# Reviewing a nanobody interface on Arabidopsis BCAT1

A helix-borne glutamate, ringed by hydrogen bonds from the starting nanobody, marks this site on mitochondrial branched-chain-amino-acid aminotransferase 1 (BCAT1) of Arabidopsis thaliana. Every structure and binding verdict here comes from computation rather than experiment.

Target sequence: KIWGFRMHGTKAAASVVEEHVSGAEREDEEYADVDWDNLGFSLVRTDFMFATKSCRDGNFEQGYLSRYGNIELNPAAGILNYGQGLIEGMKAYRGEDGRVLLFRPELNAMRMKIGAERMCMHSPSVHQFIEGVKQTVLANRRWVPPPGKGSLYLRPLLFGSGASLGVAAASEYTFLVFGSPVQNYFKEGTAALNLYVEEVIPRAYLGGTGGVKAISNYGPVLEVMRRAKSRGFSDVLYLDADTGKNIEEVSAANIFLVKGNTIVTPATSGTILGGITRKSIIEIALDLGYKVEERSVPVEELKEAEEVFCTGTAAGVASVGSITFKNTRTEYKVGDGIVTQQLRSILVGIQTGSIQDTKDWVLQIA

Starting nanobody: QLQLVESGGGLVQPGGSLRLSCEASGFTFSRYDMGWYRQAPGKQRELVAFIYSGGSTNYADSVKGRFTISRDNAKNTVYLQMNSLRPEDTAIYYCAAGYDSLGYDYWGKGTPVTVSS

Folding the sequences together gives this model.
Amino acid sequence: KIWGFRMHGTKAAASVVEEHVSGAEREDEEYADVDWDNLGFSLVRTDFMFATKSCRDGNFEQGYLSRYGNIELNPAAGILNYGQGLIEGMKAYRGEDGRVLLFRPELNAMRMKIGAERMCMHSPSVHQFIEGVKQTVLANRRWVPPPGKGSLYLRPLLFGSGASLGVAAASEYTFLVFGSPVQNYFKEGTAALNLYVEEVIPRAYLGGTGGVKAISNYGPVLEVMRRAKSRGFSDVLYLDADTGKNIEEVSAANIFLVKGNTIVTPATSGTILGGITRKSIIEIALDLGYKVEERSVPVEELKEAEEVFCTGTAAGVASVGSITFKNTRTEYKVGDGIVTQQLRSILVGIQTGSIQDTKDWVLQIA
Amino acid sequence: QLQLVESGGGLVQPGGSLRLSCEASGFTFSRYDMGWYRQAPGKQRELVAFIYSGGSTNYADSVKGRFTISRDNAKNTVYLQMNSLRPEDTAIYYCAAGYDSLGYDYWGKGTPVTVSS
């Protein structure tokens, strides 16, 4: 949308009924009228979204594309009253050769399915998930940034839409996919992050939902993140709830330490989200000859690291410049010629098609 | 309905070799990370070797250089080639499959390996 677009805060809540559209009618321009050089990670409203619903038996309908718009919810919907919902995050890339690519979309589908099982929700099949994502990208093809100018961020969203007053699983589930062109997740852009170790409030605990991408995991991190940012930090690094002695992850990203030829990341044993970027970086590192350790990582090991980096679909591979624990600030190597940069370059090359995909990680959709 | 069936265990003399196989059924094998674990009597189960869905491998220090993990996605099978076997390798060996430590681990029933003269 060229002249009338508003991001948020000025639009009254409203229900809008959208008509179904065909895929062919959506491809009338190569690029949307967007300032591609000034993208951040703020919502940019695109043309279309994908939607489907579950039936009583748990099967999802084929689904449909509609124009991007508000959704209508019963006040007693499970997501509104009991937080029964999951998100995913993934990106579509435009390669230099004109291809439009997804990176390991089956892993996002499986992660949503696993999360749905944890949250007592029905979920779309892996096939339905990927088909909905493909339709969304194709319908919004003009919103996929040019090569080198970012990516189309995709938000698959699954939530309890059926009405109930009791604490119970919803009777109906809605699966949506929408997108927004994005570039930098952190305001620092390509500059290194500065983290603060949060000692009091854990992100997750054993038996909770921290190992799945539940919507309810993200509200509680807001206060902690706001306090850290008001003190000049980029984000916080959490410790485990059980002992308070081991690092876990950042608010929305996994963490890695580089110690010589060894790369260390906290294990994902129930309280750490199994990040798809994390999983991919581990394999890339192993193939390059690094030793990789997935284990408990005492917070004191932060002083032994030469480099630290975070991984996530939104953040990519982001260098950490410093971590402050109690009254001690530890600084880390950043910039060119370091392990972090090597790993980032290979991952981005695979995602955008400039490096050969020997592992069948990339799905071409256009 | 994921099922993992190990085979290839047995009695072998020190310095010998064995090849363990683990056949998977009931799932899309190529999407899973696969591993071999072992448990000696009175000891905790420990990781021996791990192969990621993309083919990358990782090994316990005690077996590196002697054991090789591999997978054949067309046959839904993961292998453990064990060379230069030692008495301390004696254990029940278990095949495991998982997505990425999300608690979605499947285990076989195990195959015993005894290394003794």

Numbering is sequential along each chain, with no antibody scheme. The glutamate is target Glu283, met by binder Gly54, Gly55 and Ser56 in CDR2. In CDR3, binder Tyr99 rests on target Leu107, Met110 and Ile114. Each design mutates the incumbent, the best nanobody so far.

## 1. S56N

Binder Ser56 hydrogen-bonds to target Glu283, Asp287 and Lys359 and lies against Leu286. With asparagine there, predicted affinity is far lower, and the starting design stays. No reliable pose emerges, but the longer amide probably cannot fit where the small hydroxyl does.

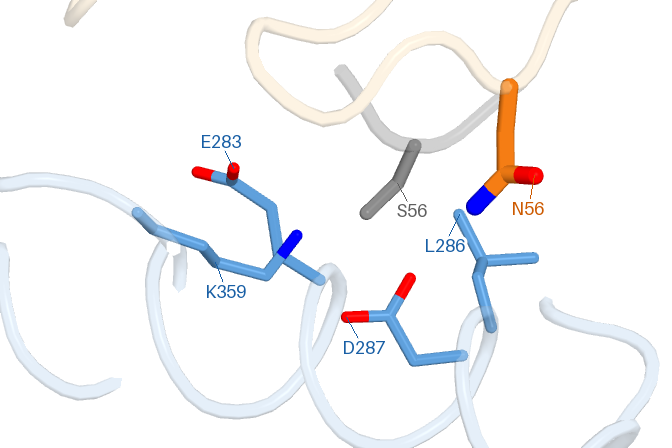
S56N beside target Glu283, Leu286, Asp287 and Lys359, with the old side chain gray, the new orange and the target's residues blue. The close-ups each come from a single predicted structure, whose polar contacts are dashed; the discussion ignores those that don't recur across predictions.

## 2. L102W, G103S, Y104M

Binder Leu102 and Tyr104 both touch target Ile114, while Gly103 has no lasting partner. The design comes out behind in the prediction and is dropped. Trp102 lies against target Ala267 and Ser269, Ser103 and Met104 hold nothing, and Gly55 loses its bond to target Glu283. Uncovering the hydrophobic Ile114 may contribute.

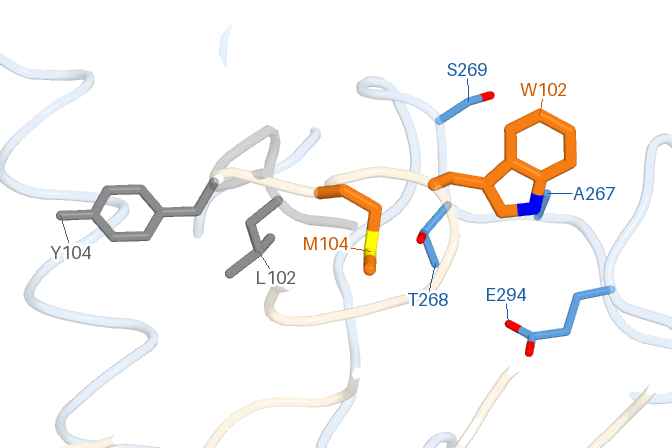
L102W and Y104M, superposed on the old binder, near target Ala267, Thr268, Ser269 and Glu294.

## 3. G35S, L102W, S117P

Of the binder residues replaced, only Leu102 touches the target, at Ile114. The combination is predicted to be strongly deleterious and is discarded. Its pose is too uncertain for contacts to explain the loss.

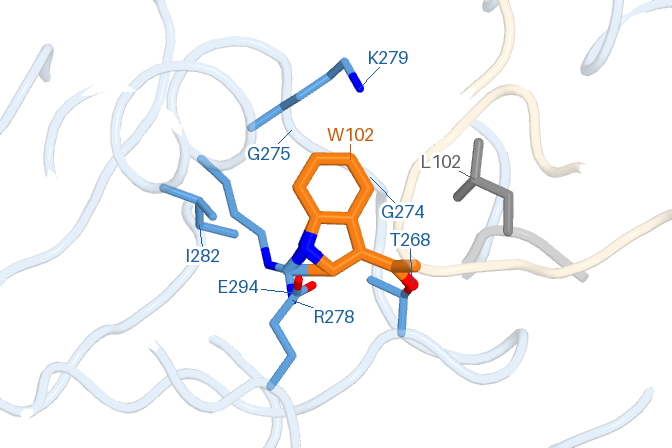
L102W, superposed on the old binder, with target Thr268, Arg278, Lys279 and Glu294.

## 4. N83S, L102W, G103Q

Binder Leu102, on target Ile114, now changes along with framework Asn83 and loop Gly103, neither of which engages BCAT1. Predicted affinity is higher, making this the incumbent. Trp102 lies against target Glu294 and hydrogen-bonds to it, Gln103 meets target Thr268 and Ser269, and Ser83 stays clear. The indole NH and glutamine amide plausibly suit this polar patch.

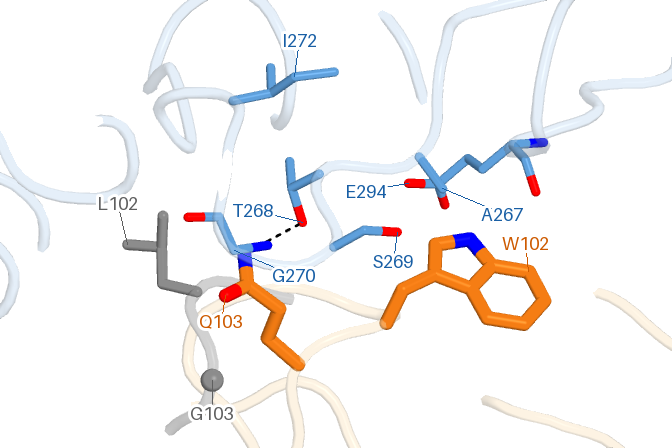
L102W and G103Q, superposed on the old binder, near target Thr268, Ser269 and Glu294.

## 5. S83N, Q103G

These reversions remove binder Ser83, which has no partner, and Gln103, which touches target Thr268 and Ser269. The design falls far behind in the prediction, so both residues stay. No dependable pose remains. Trp102 alone is evidently insufficient, and Gln103, being at the interface, is its likelier support, although Ser83 is not ruled out.

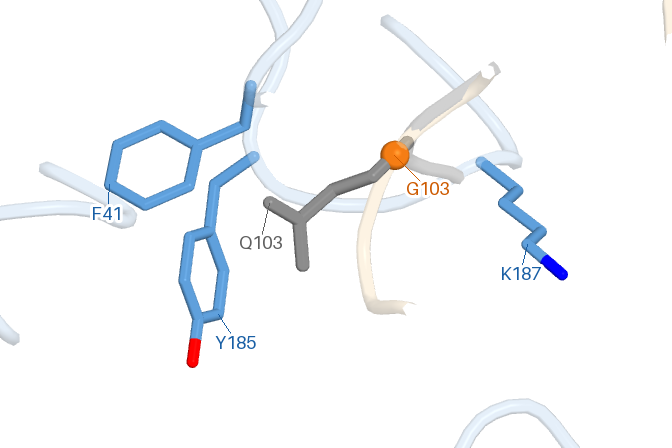
Q103G, superposed on the old binder, with target Phe41, Tyr185 and Lys187.

## 6. M34I, L47W, Y104F

In the incumbent, binder Met34 (CDR1), Leu47 (framework) and Tyr104 (CDR3) all lack persistent target contacts. Their replacement is predicted to be strongly beneficial, and all three mutations carry forward. The new residues also stay off the target, so contacts do not explain the gain. Better internal support for the loops is one possibility.

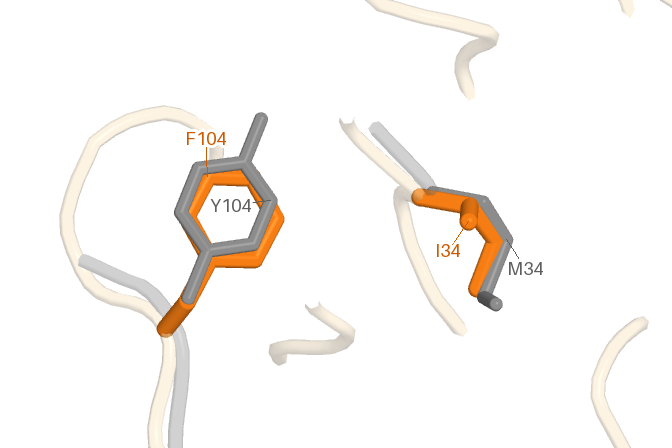
Y104F and M34I, with no target residue near enough to draw.

## 7. V5L, S30R

Neither framework Val5 nor CDR1 Ser30 engages the target. The pair of mutations is predicted to be neutral and is left out. Binder Arg30 only grazes target Asp360, probably too loosely for the opposite charges to matter.

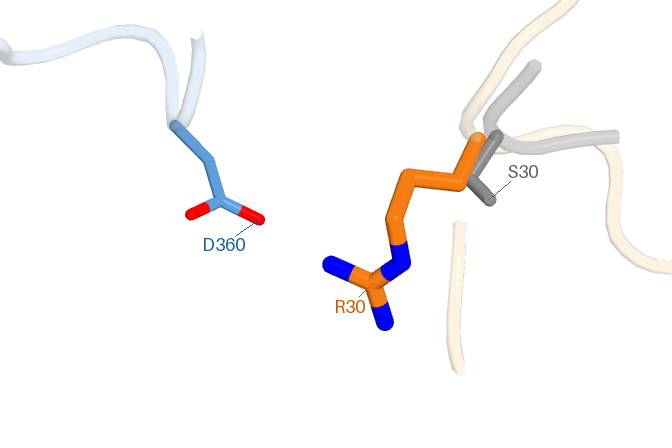
S30R near target Asp360.

## 8. L2V, Y99W

Binder Leu2 has no partner, whereas Tyr99 nestles among target Leu107, Met110, Arg111, Ile114 and Lys279. Predicted affinity is about the same, and the incumbent holds. Trp99 keeps most of the packing and the backbone bond to Lys279, but loses tyrosine's hydrogen bond to the Leu107 backbone. This largely hydrophobic patch seems to accept either aromatic ring.

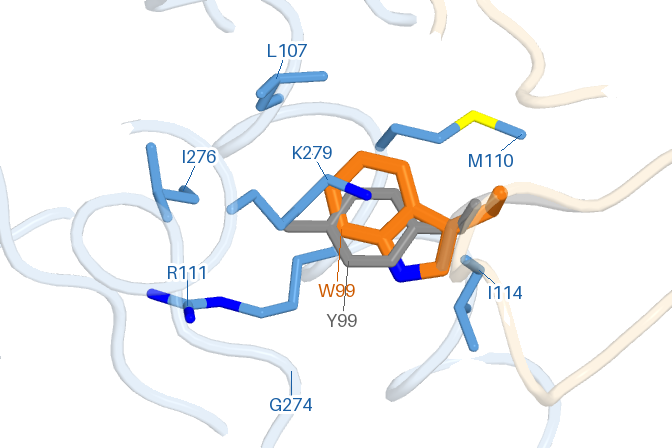
Y99W among target Leu107, Met110, Arg111, Ile114 and Lys279.

## 9. S53E, G54R, W102R

Binder Ser53 hydrogen-bonds to target Arg104, the Gly54 backbone bonds to target Glu283 and Lys359, and Trp102 touches target Ala267 and Glu294. Making all three charged leaves predicted affinity far lower, and none is kept. No credible pose results. Crowding at the close-fitting CDR2 turn could be responsible, as could losing the tryptophan.

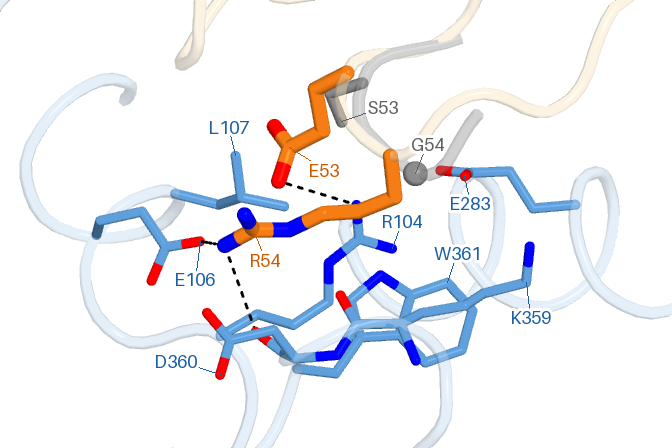
G54R and S53E near target Arg104, Glu283 and Lys359.

## 10. V78L, I92V

Binder Val78 and Ile92 are framework residues outside the interface. This conservative pair comes out ahead in the prediction and joins the incumbent. Neither new side chain reaches BCAT1, and binder Gln103 slips off target Thr268. The contacts offer no explanation, though framework packing may improve.

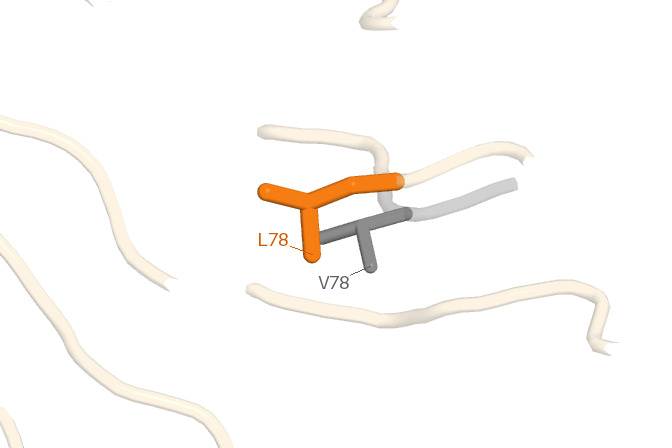
V78L, with no target residue close enough to show.

## 11. S101R, Y106H

Binder Ser101 hydrogen-bonds to target Glu294, while Tyr106 has no partner. The prediction is essentially level, so the incumbent remains. Arg101 forms a salt bridge with Glu294, but binder Asp100 leaves target Thr268 and Gln103 loses its bond to the target Gly270 backbone. Gains and losses may cancel.

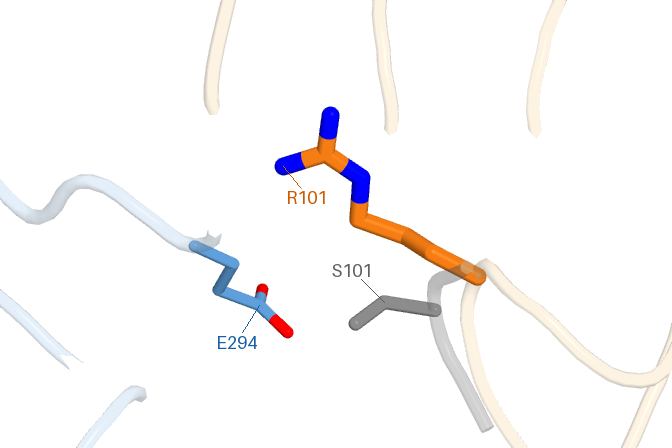
S101R beside target Glu294.

## 12. R31Y

Binder Arg31, in CDR1, leans on target Met110. Tyrosine is probably deleterious in the prediction and is not adopted. It reaches target Glu106 and Val126 as well as Met110, but binder Tyr99, Asp100 and Trp102 each lose some packing. A broader CDR1 footprint may come at the expense of CDR3.

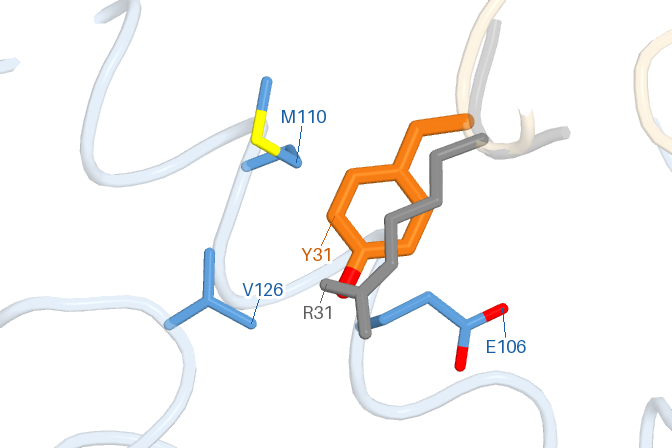
R31Y against target Glu106, Met110 and Val126.

## 13. R31Y, G35S

Binder Arg31, on target Met110, now changes together with Gly35, which has no target partner. Predicted affinity is lower, and the incumbent stands. Tyr31 sits as before, while binder Asp33 loses its salt bridge to target Lys279 and Asn58 releases target Leu286 and Val292. Ser35 may shift its neighbours; both designs containing it fall behind, though neither tests it alone.

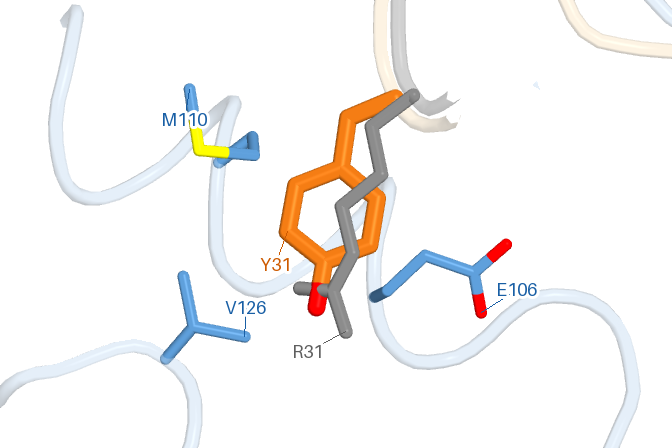
R31Y in this design, with target Glu106, Met110 and Val126.

## 14. G54K

Binder Gly54 bonds through its backbone to target Glu283 and Lys359. Lysine is predicted to be severely deleterious and is rejected. The complex has no trustworthy pose, as with Arg54 in design 9. The turn probably needs glycine's small size or backbone freedom, however inviting the nearby acidic residues look for a positive charge.

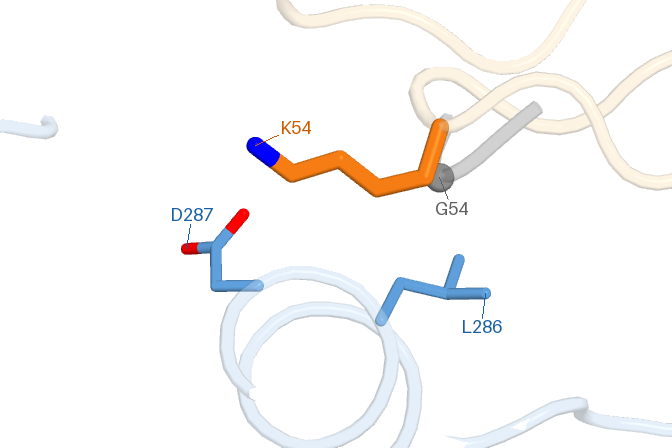
G54K, superposed on the old binder, near target Leu286 and Asp287.

## 15. L2V, S101R, S116K

Binder Ser101 bonds to target Glu294, while framework Leu2 and Ser116 make no lasting contact. The design comes out behind in the prediction and is set aside. Arg101 again pairs with Glu294 amid the losses seen in design 11, and binder Tyr99 also leaves target Leu107. L2V and S101R each appear in neutral designs, so S116K or the combination may be responsible.

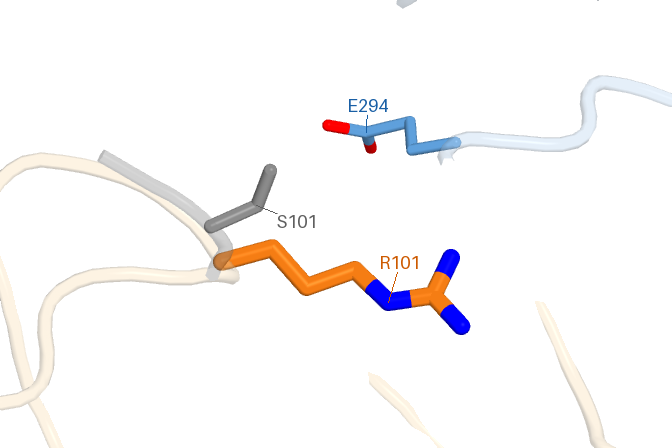
S101R with target Glu294.

## The final design and what the target wants

Design 10 is the best overall, with far higher predicted affinity than the start. It carries M34I, L47W, V78L, N83S, I92V, L102W, G103Q and Y104F.

Final sequence: QLQLVESGGGLVQPGGSLRLSCEASGFTFSRYDIGWYRQAPGKQREWVAFIYSGGSTNYADSVKGRFTISRDNAKNTLYLQMSSLRPEDTAVYYCAAGYDSWQFDYWGKGTPVTVSS

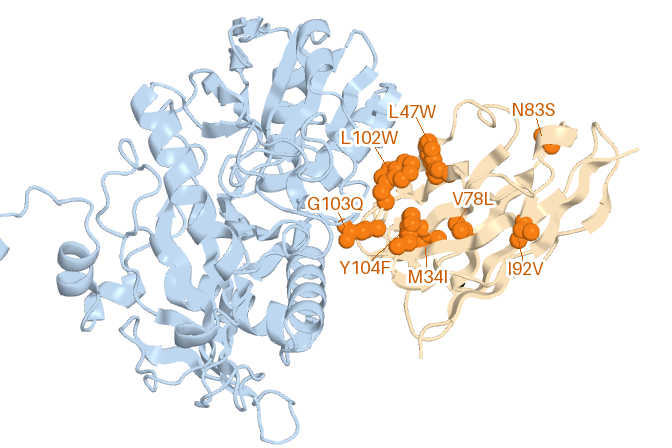
The final complex, with the target pale blue, the binder pale orange and the side chains that differ from the start as orange spheres.

The predictions favor a compact CDR2 turn against target Glu283, with glycine at binder position 54 and serine at 56. Position 99 takes tyrosine or tryptophan on the hydrophobic helix face. Trp102 is favored in company with Gln103, which reaches target Ser269 and Gly270. Binder Tyr52 packing and the salt bridges from Asp33, Asp61 and Asp100 to target Lys279, Lys291 and Arg278 also remain, although no mutation tests them.

Hydrophobic substitutions outside the contact surface merit exploration, since two such groups raise predicted affinity, while extra contacts from Tyr31 or a salt bridge from Arg101 bring no predicted gain. The predictions caution against Ser35 and, most clearly, against larger side chains at 54 and 56.